# Side-chain substitutions in a minibinder against a BrnT family toxin

The target was a BrnT family toxin from Rhizobiaceae.

Target sequence: MREEQSYFSSFEWDELKREANLAKHGIDFPRAASALNGPRLDKPSERNGEIRTLAICPLTDRLIAVVYTMRGDICRIISARAARKNEQRPYRQVYL

Starting minibinder: SLKEEEEKLFKEVRKEANKTLRKYSTKILNPKKVSKKTIKKMIKALKKEQKKLKDFLKYMKKNGSDNEQKVEAIENYLILIEKQIKKLKKQ

Modelled complex:
């Protein structure tokens, strides 16, 4: 668990992935970007040969799970969905 | 420049909010073990952070800033601070 949250100055994403994610999960990547710079709990993602991070963050009145990777100083958003119950529990232990 | 100053202030208020929120989380989860005097100190500290975040939003509005991402990020912090204050007040 990281003690300090990184601040992200810029974001990027694949536009087709953005459209698919919005259709499937109802979460637009610009909104996920806002959530990433709010309160956040980062967890290492499962291995696929690329360093990825799963972030649990609030978006208004719900918790979302955002998968991102870093391209230099740019935060690349890969996916965003509602957080599952087992993902919400560790977040609440840190923030409520 | 104004954009550089805004960015620096955003980073500072965000960092302070994170530190305060994380410091108190375990005590808020188990408030039975915390004195009434300590609870009042925690509420006072949370209200101080709340004011700083609200002042930052006012600063952005006065300067005509339309950075929706920063505004939404700060609003998410304010929601969480209010939840912590409400939980402490129930003690």
């Amino acid at each position: 668990m990281r003690e300090e949250q990184s601040y992200f100055s810029s974001f990027e994403w694949d536009e087709l992935k953005r459209e698919a994610n919005l259709a499937k999960h109802g979460i637009d990547f610009p909104r996920a970007a806002s959530a990433l710079n709010g309160p956040r709990l980062d967890k290492p993602s499962e291995r696929n040969g690329e360093i990825r991070t799963l972030a649990i963050c609030p978006l208004t009145d719900r918790l979302i799970a955002v998968v991102y990777t870093m391209r230099g100083d740019i935060c690349r958003i890969i996916s965003a969905r509602a957080a599952r119950k087992n993902e919400q529990r560790p977040y609440r232990q840190v923030y409520l | 420049s104004l954009k550089e100053e805004e960015e620096k202030l955003f980073k500072e208020v965000r960092k302070e909010a994170n530190k305060t929120l994380r410091k108190y989380s375990t005590k808020i989860l188990n408030p039975k073990k915390v004195s009434k005097k300590t609870i009042k100190k925690m509420i006072k500290a949370l209200k101080k952070e709340q004011k700083k975040l609200k002042d930052f939003l006012k600063y952005m509005k006065k300067n005509g800033s339309d950075n929706e991402q920063k505004v939404e990020a700060i609003e998410n912090y304010l929601i969480l601070i209010e939840k912590q204050i409400k939980k402490l007040k129930k003690q």

All structures and outcomes described here rest on computed predictions of the interface, with no measurement of affinity.

1. T26K was computed to be favorable, and the mutant became the working design. Neither threonine nor lysine at this position in binder helix 1 made a lasting contact with the target. Elsewhere, binder Asn18 gained packing against target Tyr95 and binder Ser25 a hydrogen bond to the backbone of target Leu96, while binder Ile79 left target Thr60. Any benefit was presumably indirect.

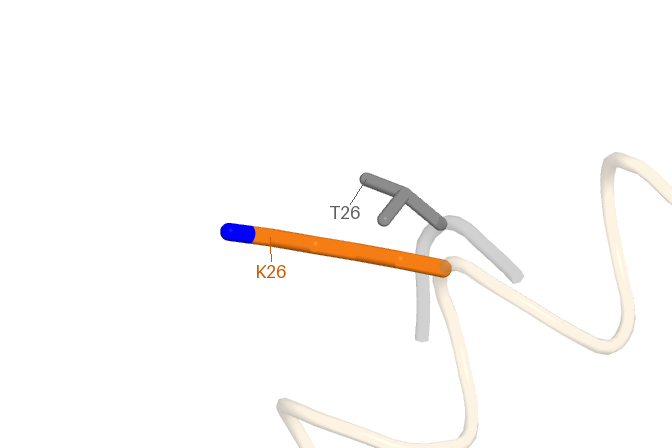
T26K, with the old side chain gray and the new one orange; target residues, blue in close-ups, are too distant to appear here. Throughout, dashed lines are the polar contacts of just the one model drawn; the text counts only contacts that most of the models share.

2. R14I, K15M and N76D together were predicted to be harmful and were dropped. In helix 1, Arg14 had hydrogen-bonded to the backbone of target Gln5 and Asn37, whereas isoleucine only rested against target Tyr7 and Asn37. Met15 gave up the lysine's salt bridge to target Glu4. In helix 3, Asp76 gained a salt bridge to target Arg31, which apparently did not offset the losses.

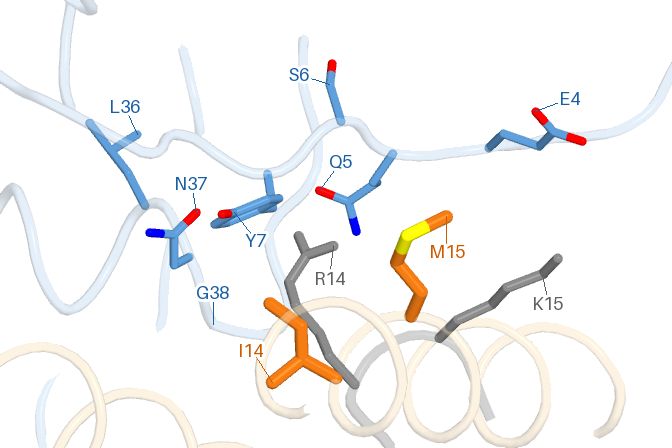
R14I and K15M beside target Glu4, Gln5, Tyr7 and Asn37.

3. With R14M alone, predicted binding was weaker, so arginine stayed. Methionine packed against target Tyr7 and bonded to it through its own backbone, but could not replace the arginine's hydrogen bonds to target Gln5 and Asn37. Binder Glu7 also lost its hold on target Tyr7. In this sequence, the exchange seems to have cost more than it returned.

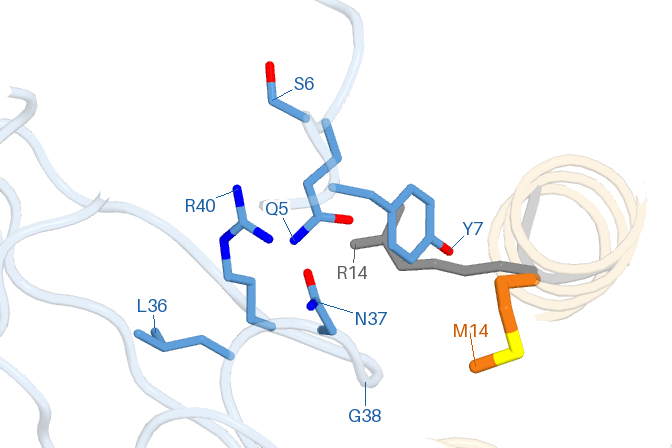
R14M among target Gln5, Tyr7, Asn37 and Arg40.

4. K15V with N76L was expected to help, and both were carried forward. Binder Asn76 had only grazed the target, whereas leucine settled against target Ala35 and Pro58, nonpolar partners suited to its side chain. Val15 gave up the salt bridge to target Glu4, while binder Glu68 formed one with target Arg31. Neither substitution was tested alone, so they share the credit.

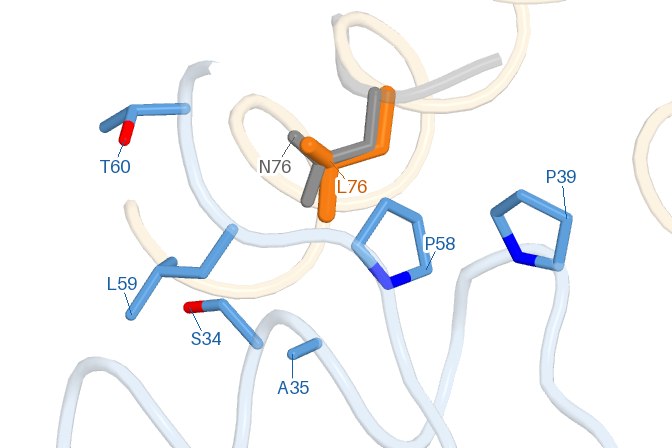
N76L facing target Ala35, Pro39, Pro58 and Thr60.

5. R14D was computed to be strongly unfavorable and was rejected. The mutant could not be placed reliably on the target, leaving its contacts unknown. Binder Arg14 had bonded to the backbone of target Gln5, Ser6 and Asn37 and lain against target Tyr7. Aspartate is short and negatively charged, and probably could supply neither those bonds nor that packing.

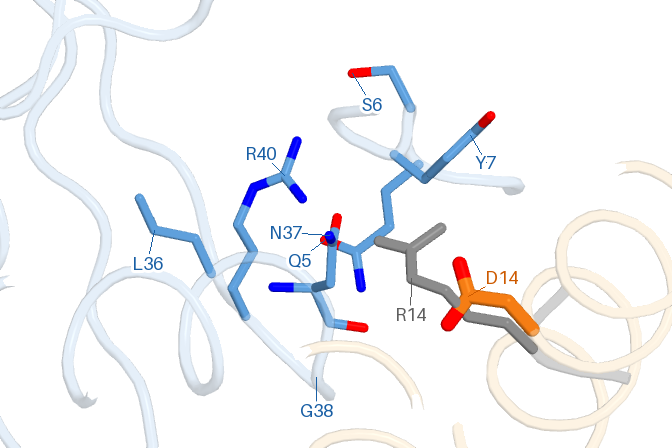
R14D, laid onto the earlier design's pose, near target Gln5, Ser6, Tyr7 and Asn37.

6. Predicted binding was much weaker with R14F and Y24N, and neither was kept. Phe14 lay against target Gln5, Ser6, Tyr7 and Asn37 without making any of the arginine's hydrogen bonds, and binder Glu68 lost its salt bridge to target Arg31. A rigid ring may fit this site poorly. Binder position 24 had no stable target contact before or after, although asparagine there could have made the helix less stable.

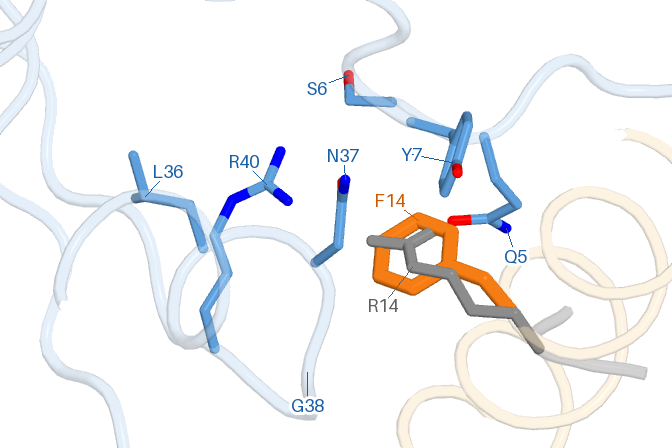
R14F alongside target Gln5, Ser6, Tyr7 and Asn37.

7. Y77L was predicted to be very harmful and was discarded. In binder helix 3, Tyr77 had covered Gly38 and Pro39 in a target loop and hydrogen-bonded to the glycine's backbone. No dependable pose emerged with leucine. Glycine and proline offer a good surface for a flat ring, which suggests that this position needs an aromatic side chain, perhaps one that also donates a hydrogen bond.

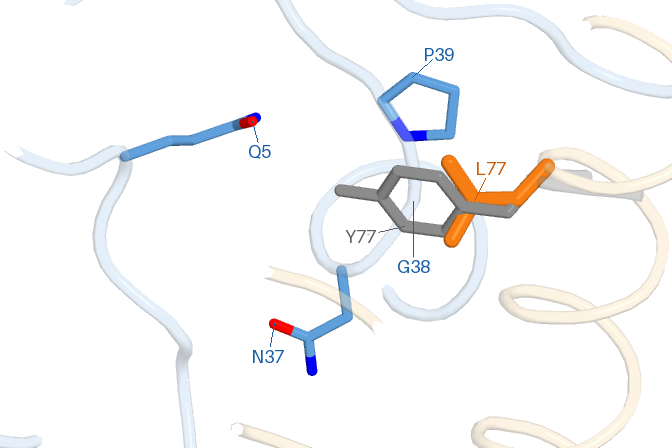
Y77L next to target Asn37, Gly38 and Pro39.

8. R14M, N18D and K27I were jointly computed to be favorable, and all entered the working design. Met14 again traded the arginine's bonds for packing and a backbone hydrogen bond with target Tyr7. This time binder Glu7 found a new partner in target Ser9, and binder Val15 joined the packing on target Tyr7. Asp18 preserved the asparagine's contacts with target Gln5 and Tyr95, while binder position 27 stayed out of the interface. Since R14M alone had been unfavorable, its effect probably depended on the surrounding sequence.

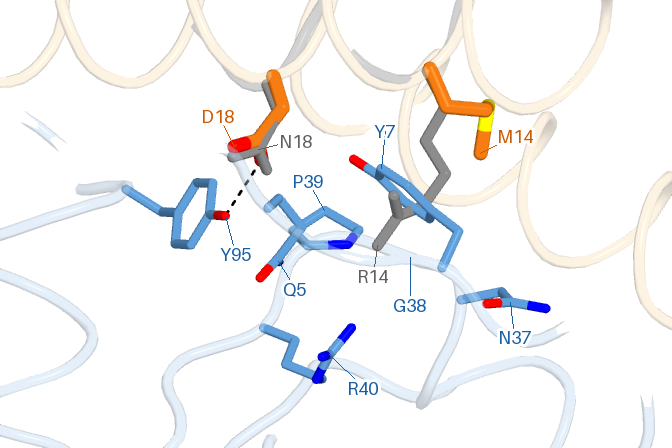
R14M and N18D with target Gln5, Tyr7, Asn37 and Tyr95.

9. The combination of E7Q, D18V, L21Y and E72S was expected to hurt badly and was set aside. It gave no trustworthy pose. Valine could not reproduce the hydrogen bond from binder Asp18 to target Tyr95, nor serine the salt bridge from binder Glu72 to target Arg31. Either loss might have mattered, as might altering the partner of target Ser9 or placing a larger residue near target Val94.

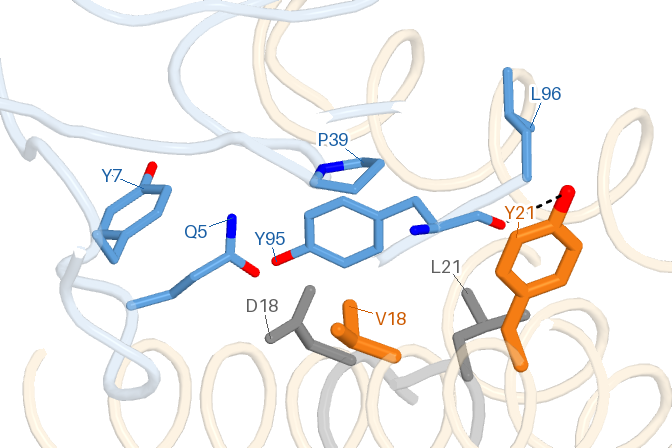
D18V and L21Y near target Gln5, Tyr95 and Leu96.

10. F10N, L29R and A73S made predicted binding far weaker, and the working design was unchanged. Binder Phe10 had leaned on target Tyr7 and Asn37, whereas asparagine held neither. Arg29 retained contact with target Gln93 but lost target Leu96. Ser73 added a hydrogen bond to the backbone of target Ser34, which seems to have been poor compensation for the lost nonpolar packing.

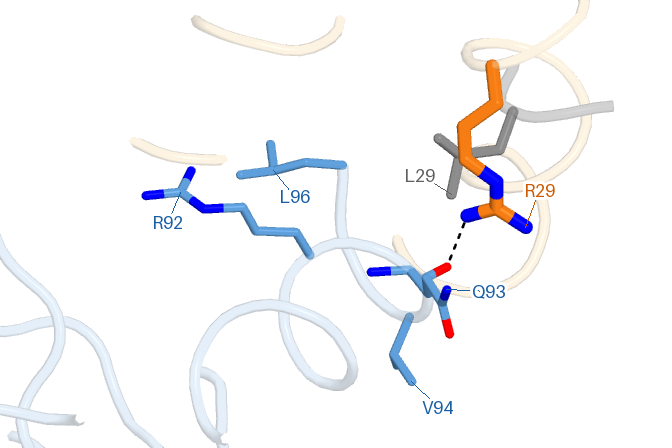
L29R beside target Arg92, Gln93, Val94 and Leu96.

11. E68D with Y77I was computed to be unfavorable and was not adopted. The shorter Asp68 no longer formed a salt bridge with target Arg31. Ile77 still touched target Pro39 but lacked the tyrosine's packing and hydrogen bonds with target Tyr7 and Gly38. This agreed with the preference for a ring inferred from Y77L, although either substitution may have contributed.

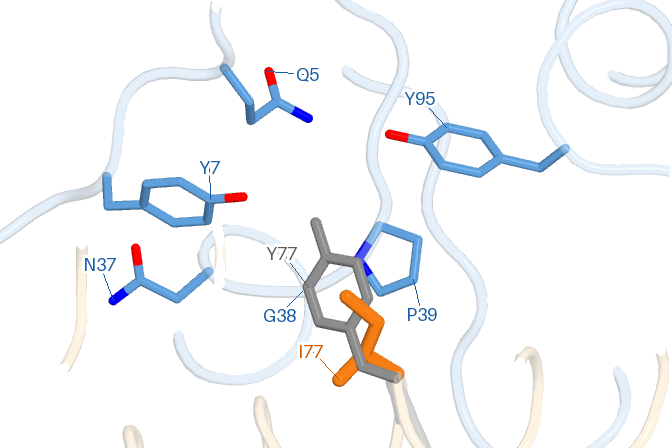
Y77I among target Tyr7, Gly38 and Pro39.

12. A mutant carrying V15L, D18Y and E72S was predicted to be very harmful to binding and was dropped. Its position on the target was uncertain. Like mutant 9, it removed the binder carboxylates that engaged target Tyr95 and Arg31, hinting that at least one was important. Enlarging binder Val15, which had fitted against target Glu4 and Tyr7, was another possible cause.

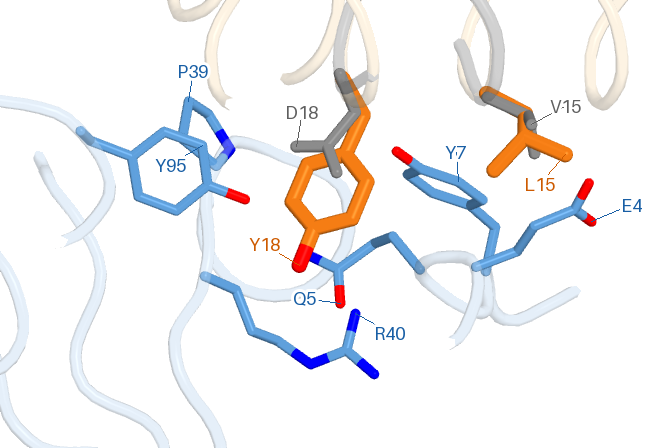
D18Y and V15L, laid onto the earlier design's pose, near target Glu4, Tyr7 and Tyr95.

13. D18Y, L29Q and L80W were computed to be highly unfavorable, and none was retained. Again there was no reliable model of the complex. Binder Asp18 and Leu80 had both contacted target Tyr95, so large rings in their place may have crowded it. Glutamine also put a polar group where binder Leu29 had met target Gln93 and Leu96.

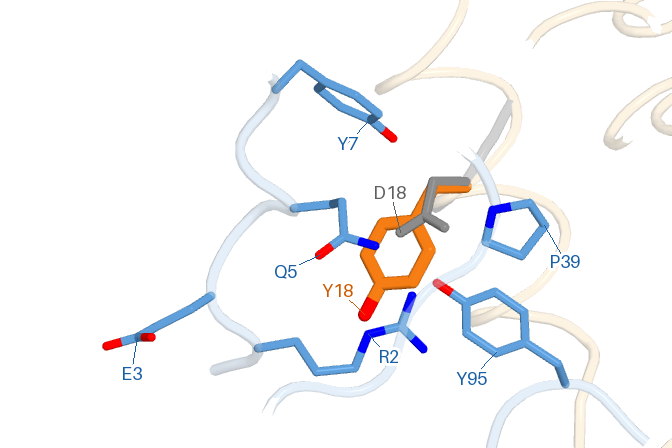
D18Y, superposed on the earlier design's pose, with target Gln5, Tyr7, Pro39 and Tyr95.

14. M14H and Q69I together were expected to hurt greatly and were rejected. His14 reached target Gln5 and bonded to the backbone of target Asn37, but both it and binder Val15 lost contact with target Tyr7. Ile69 lay against target Phe11 and Ala33, where glutamine had met Ala33 and Ser34. Reduced packing on target Tyr7 was a plausible cause, though the substitutions were not separated.

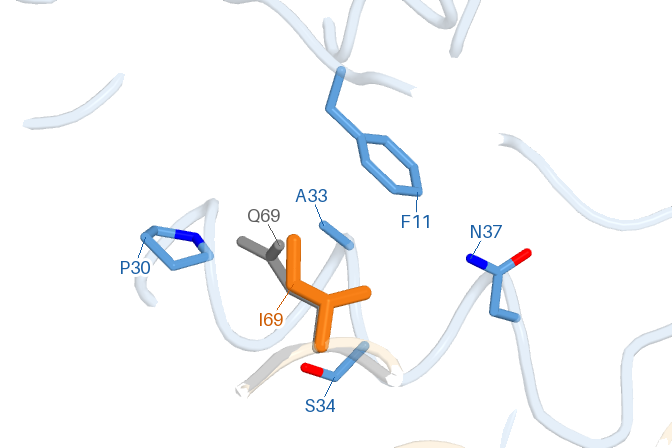
Q69I facing target Phe11, Ala33 and Ser34.

15. With S25G, L76N, Y77W and I79R, predicted binding was stronger, and this mutant became the working design. Trp77 preserved the aromatic packing on target Tyr7, Gly38 and Pro39, and hydrogen-bonded to the backbone of target Asn37. Arg79 reached target Thr60, whereas isoleucine had lacked a regular partner. Gly25 lost the serine's bonds to the target backbone, and Asn76, reversing an earlier substitution, only brushed the surface. Binder Leu21 and Leu80 gained packing on target Tyr95 and Leu96, respectively. The gain could not be assigned to any one substitution.

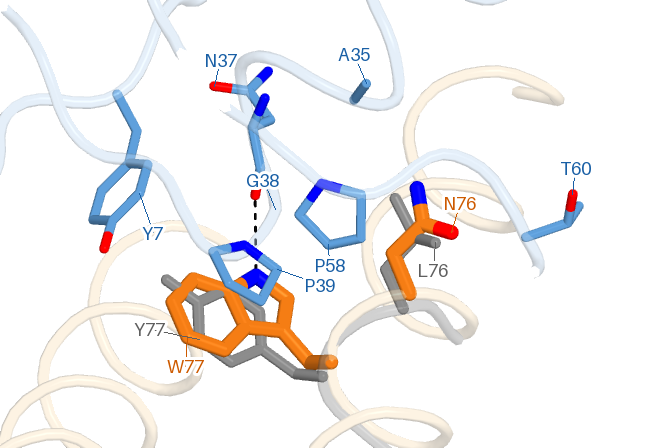
Y77W and L76N with target Tyr7, Asn37, Gly38, Pro39 and Pro58.

16. G25Y, A73I and K87R were predicted to be very harmful and were not carried forward. The binder shifted on the target. Tyr25 met target Met1 instead of the C-terminal residues that glycine had skimmed, and Ile73 touched target Ser34 where alanine had touched Asn37. Arg87 kept the lysine's hydrogen bond to the backbone of target Leu96 but lost its packing. Added bulk at binder positions 25 and 73 may have forced the shift.

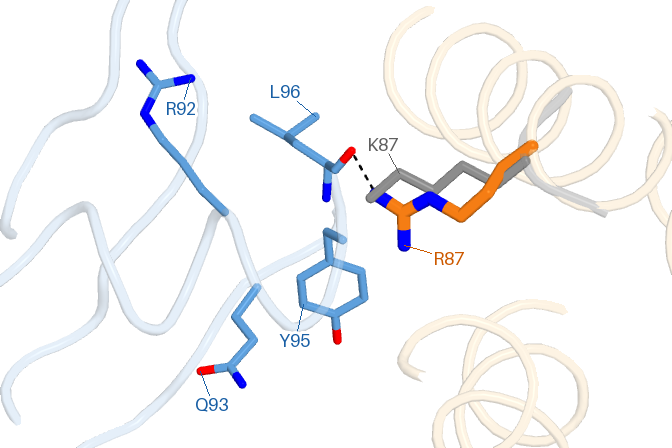
K87R near target Tyr95 and Leu96, with the old binder laid onto the new pose.

Mutant 15 was the best design overall, with a confidently modelled interface and much stronger predicted binding than the starting minibinder. It carried R14M, K15V, N18D, S25G, T26K, K27I, Y77W and I79R.

Final minibinder: SLKEEEEKLFKEVMVEADKTLRKYGKIILNPKKVSKKTIKKMIKALKKEQKKLKDFLKYMKKNGSDNEQKVEAIENWLRLIEKQIKKLKKQ

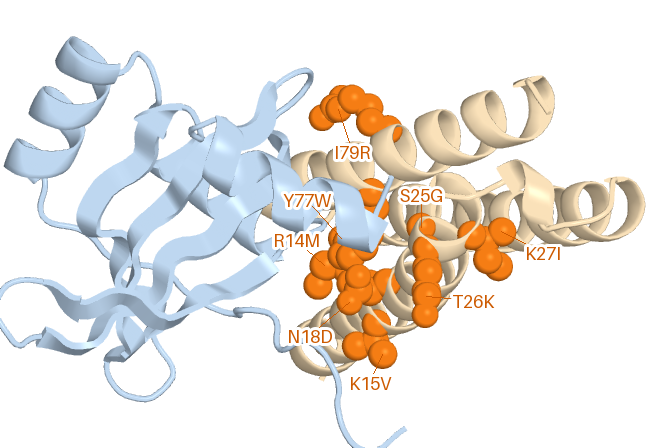
The final complex, with the target pale blue, the binder pale orange and side chains that differ from the start as orange spheres.

The predictions favor a binder that engages this target through helices 1 and 3. In helix 3, they favor a hydrogen-bonding aromatic residue at position 77, tryptophan or tyrosine, over target Gly38 and Pro39. Around it, the favored design has Glu72 paired with target Arg31, a small Ala73 against target Asn37, and Leu80 against target Pro39, Tyr95 and Leu96. Binder Gln84 and Lys87 bond to the target's C-terminal backbone.

In helix 1, the predictions favor nonpolar Phe10, Met14 and Val15 around target Tyr7 and Asn37, although methionine was preferred to arginine only in company with other substitutions. Binder Asp18 (or asparagine) and Arg22 hydrogen-bond to target Tyr95, with binder Leu21 adding packing.

The clearest things to avoid, each tested alone, are aspartate at binder position 14 and leucine at 77. Combined substitutions argue more tentatively against isoleucine at 77, rings or isoleucine at 14, valine or tyrosine at 18, added bulk at 25, 73 or 80, and the loss of binder Phe10 or Glu72.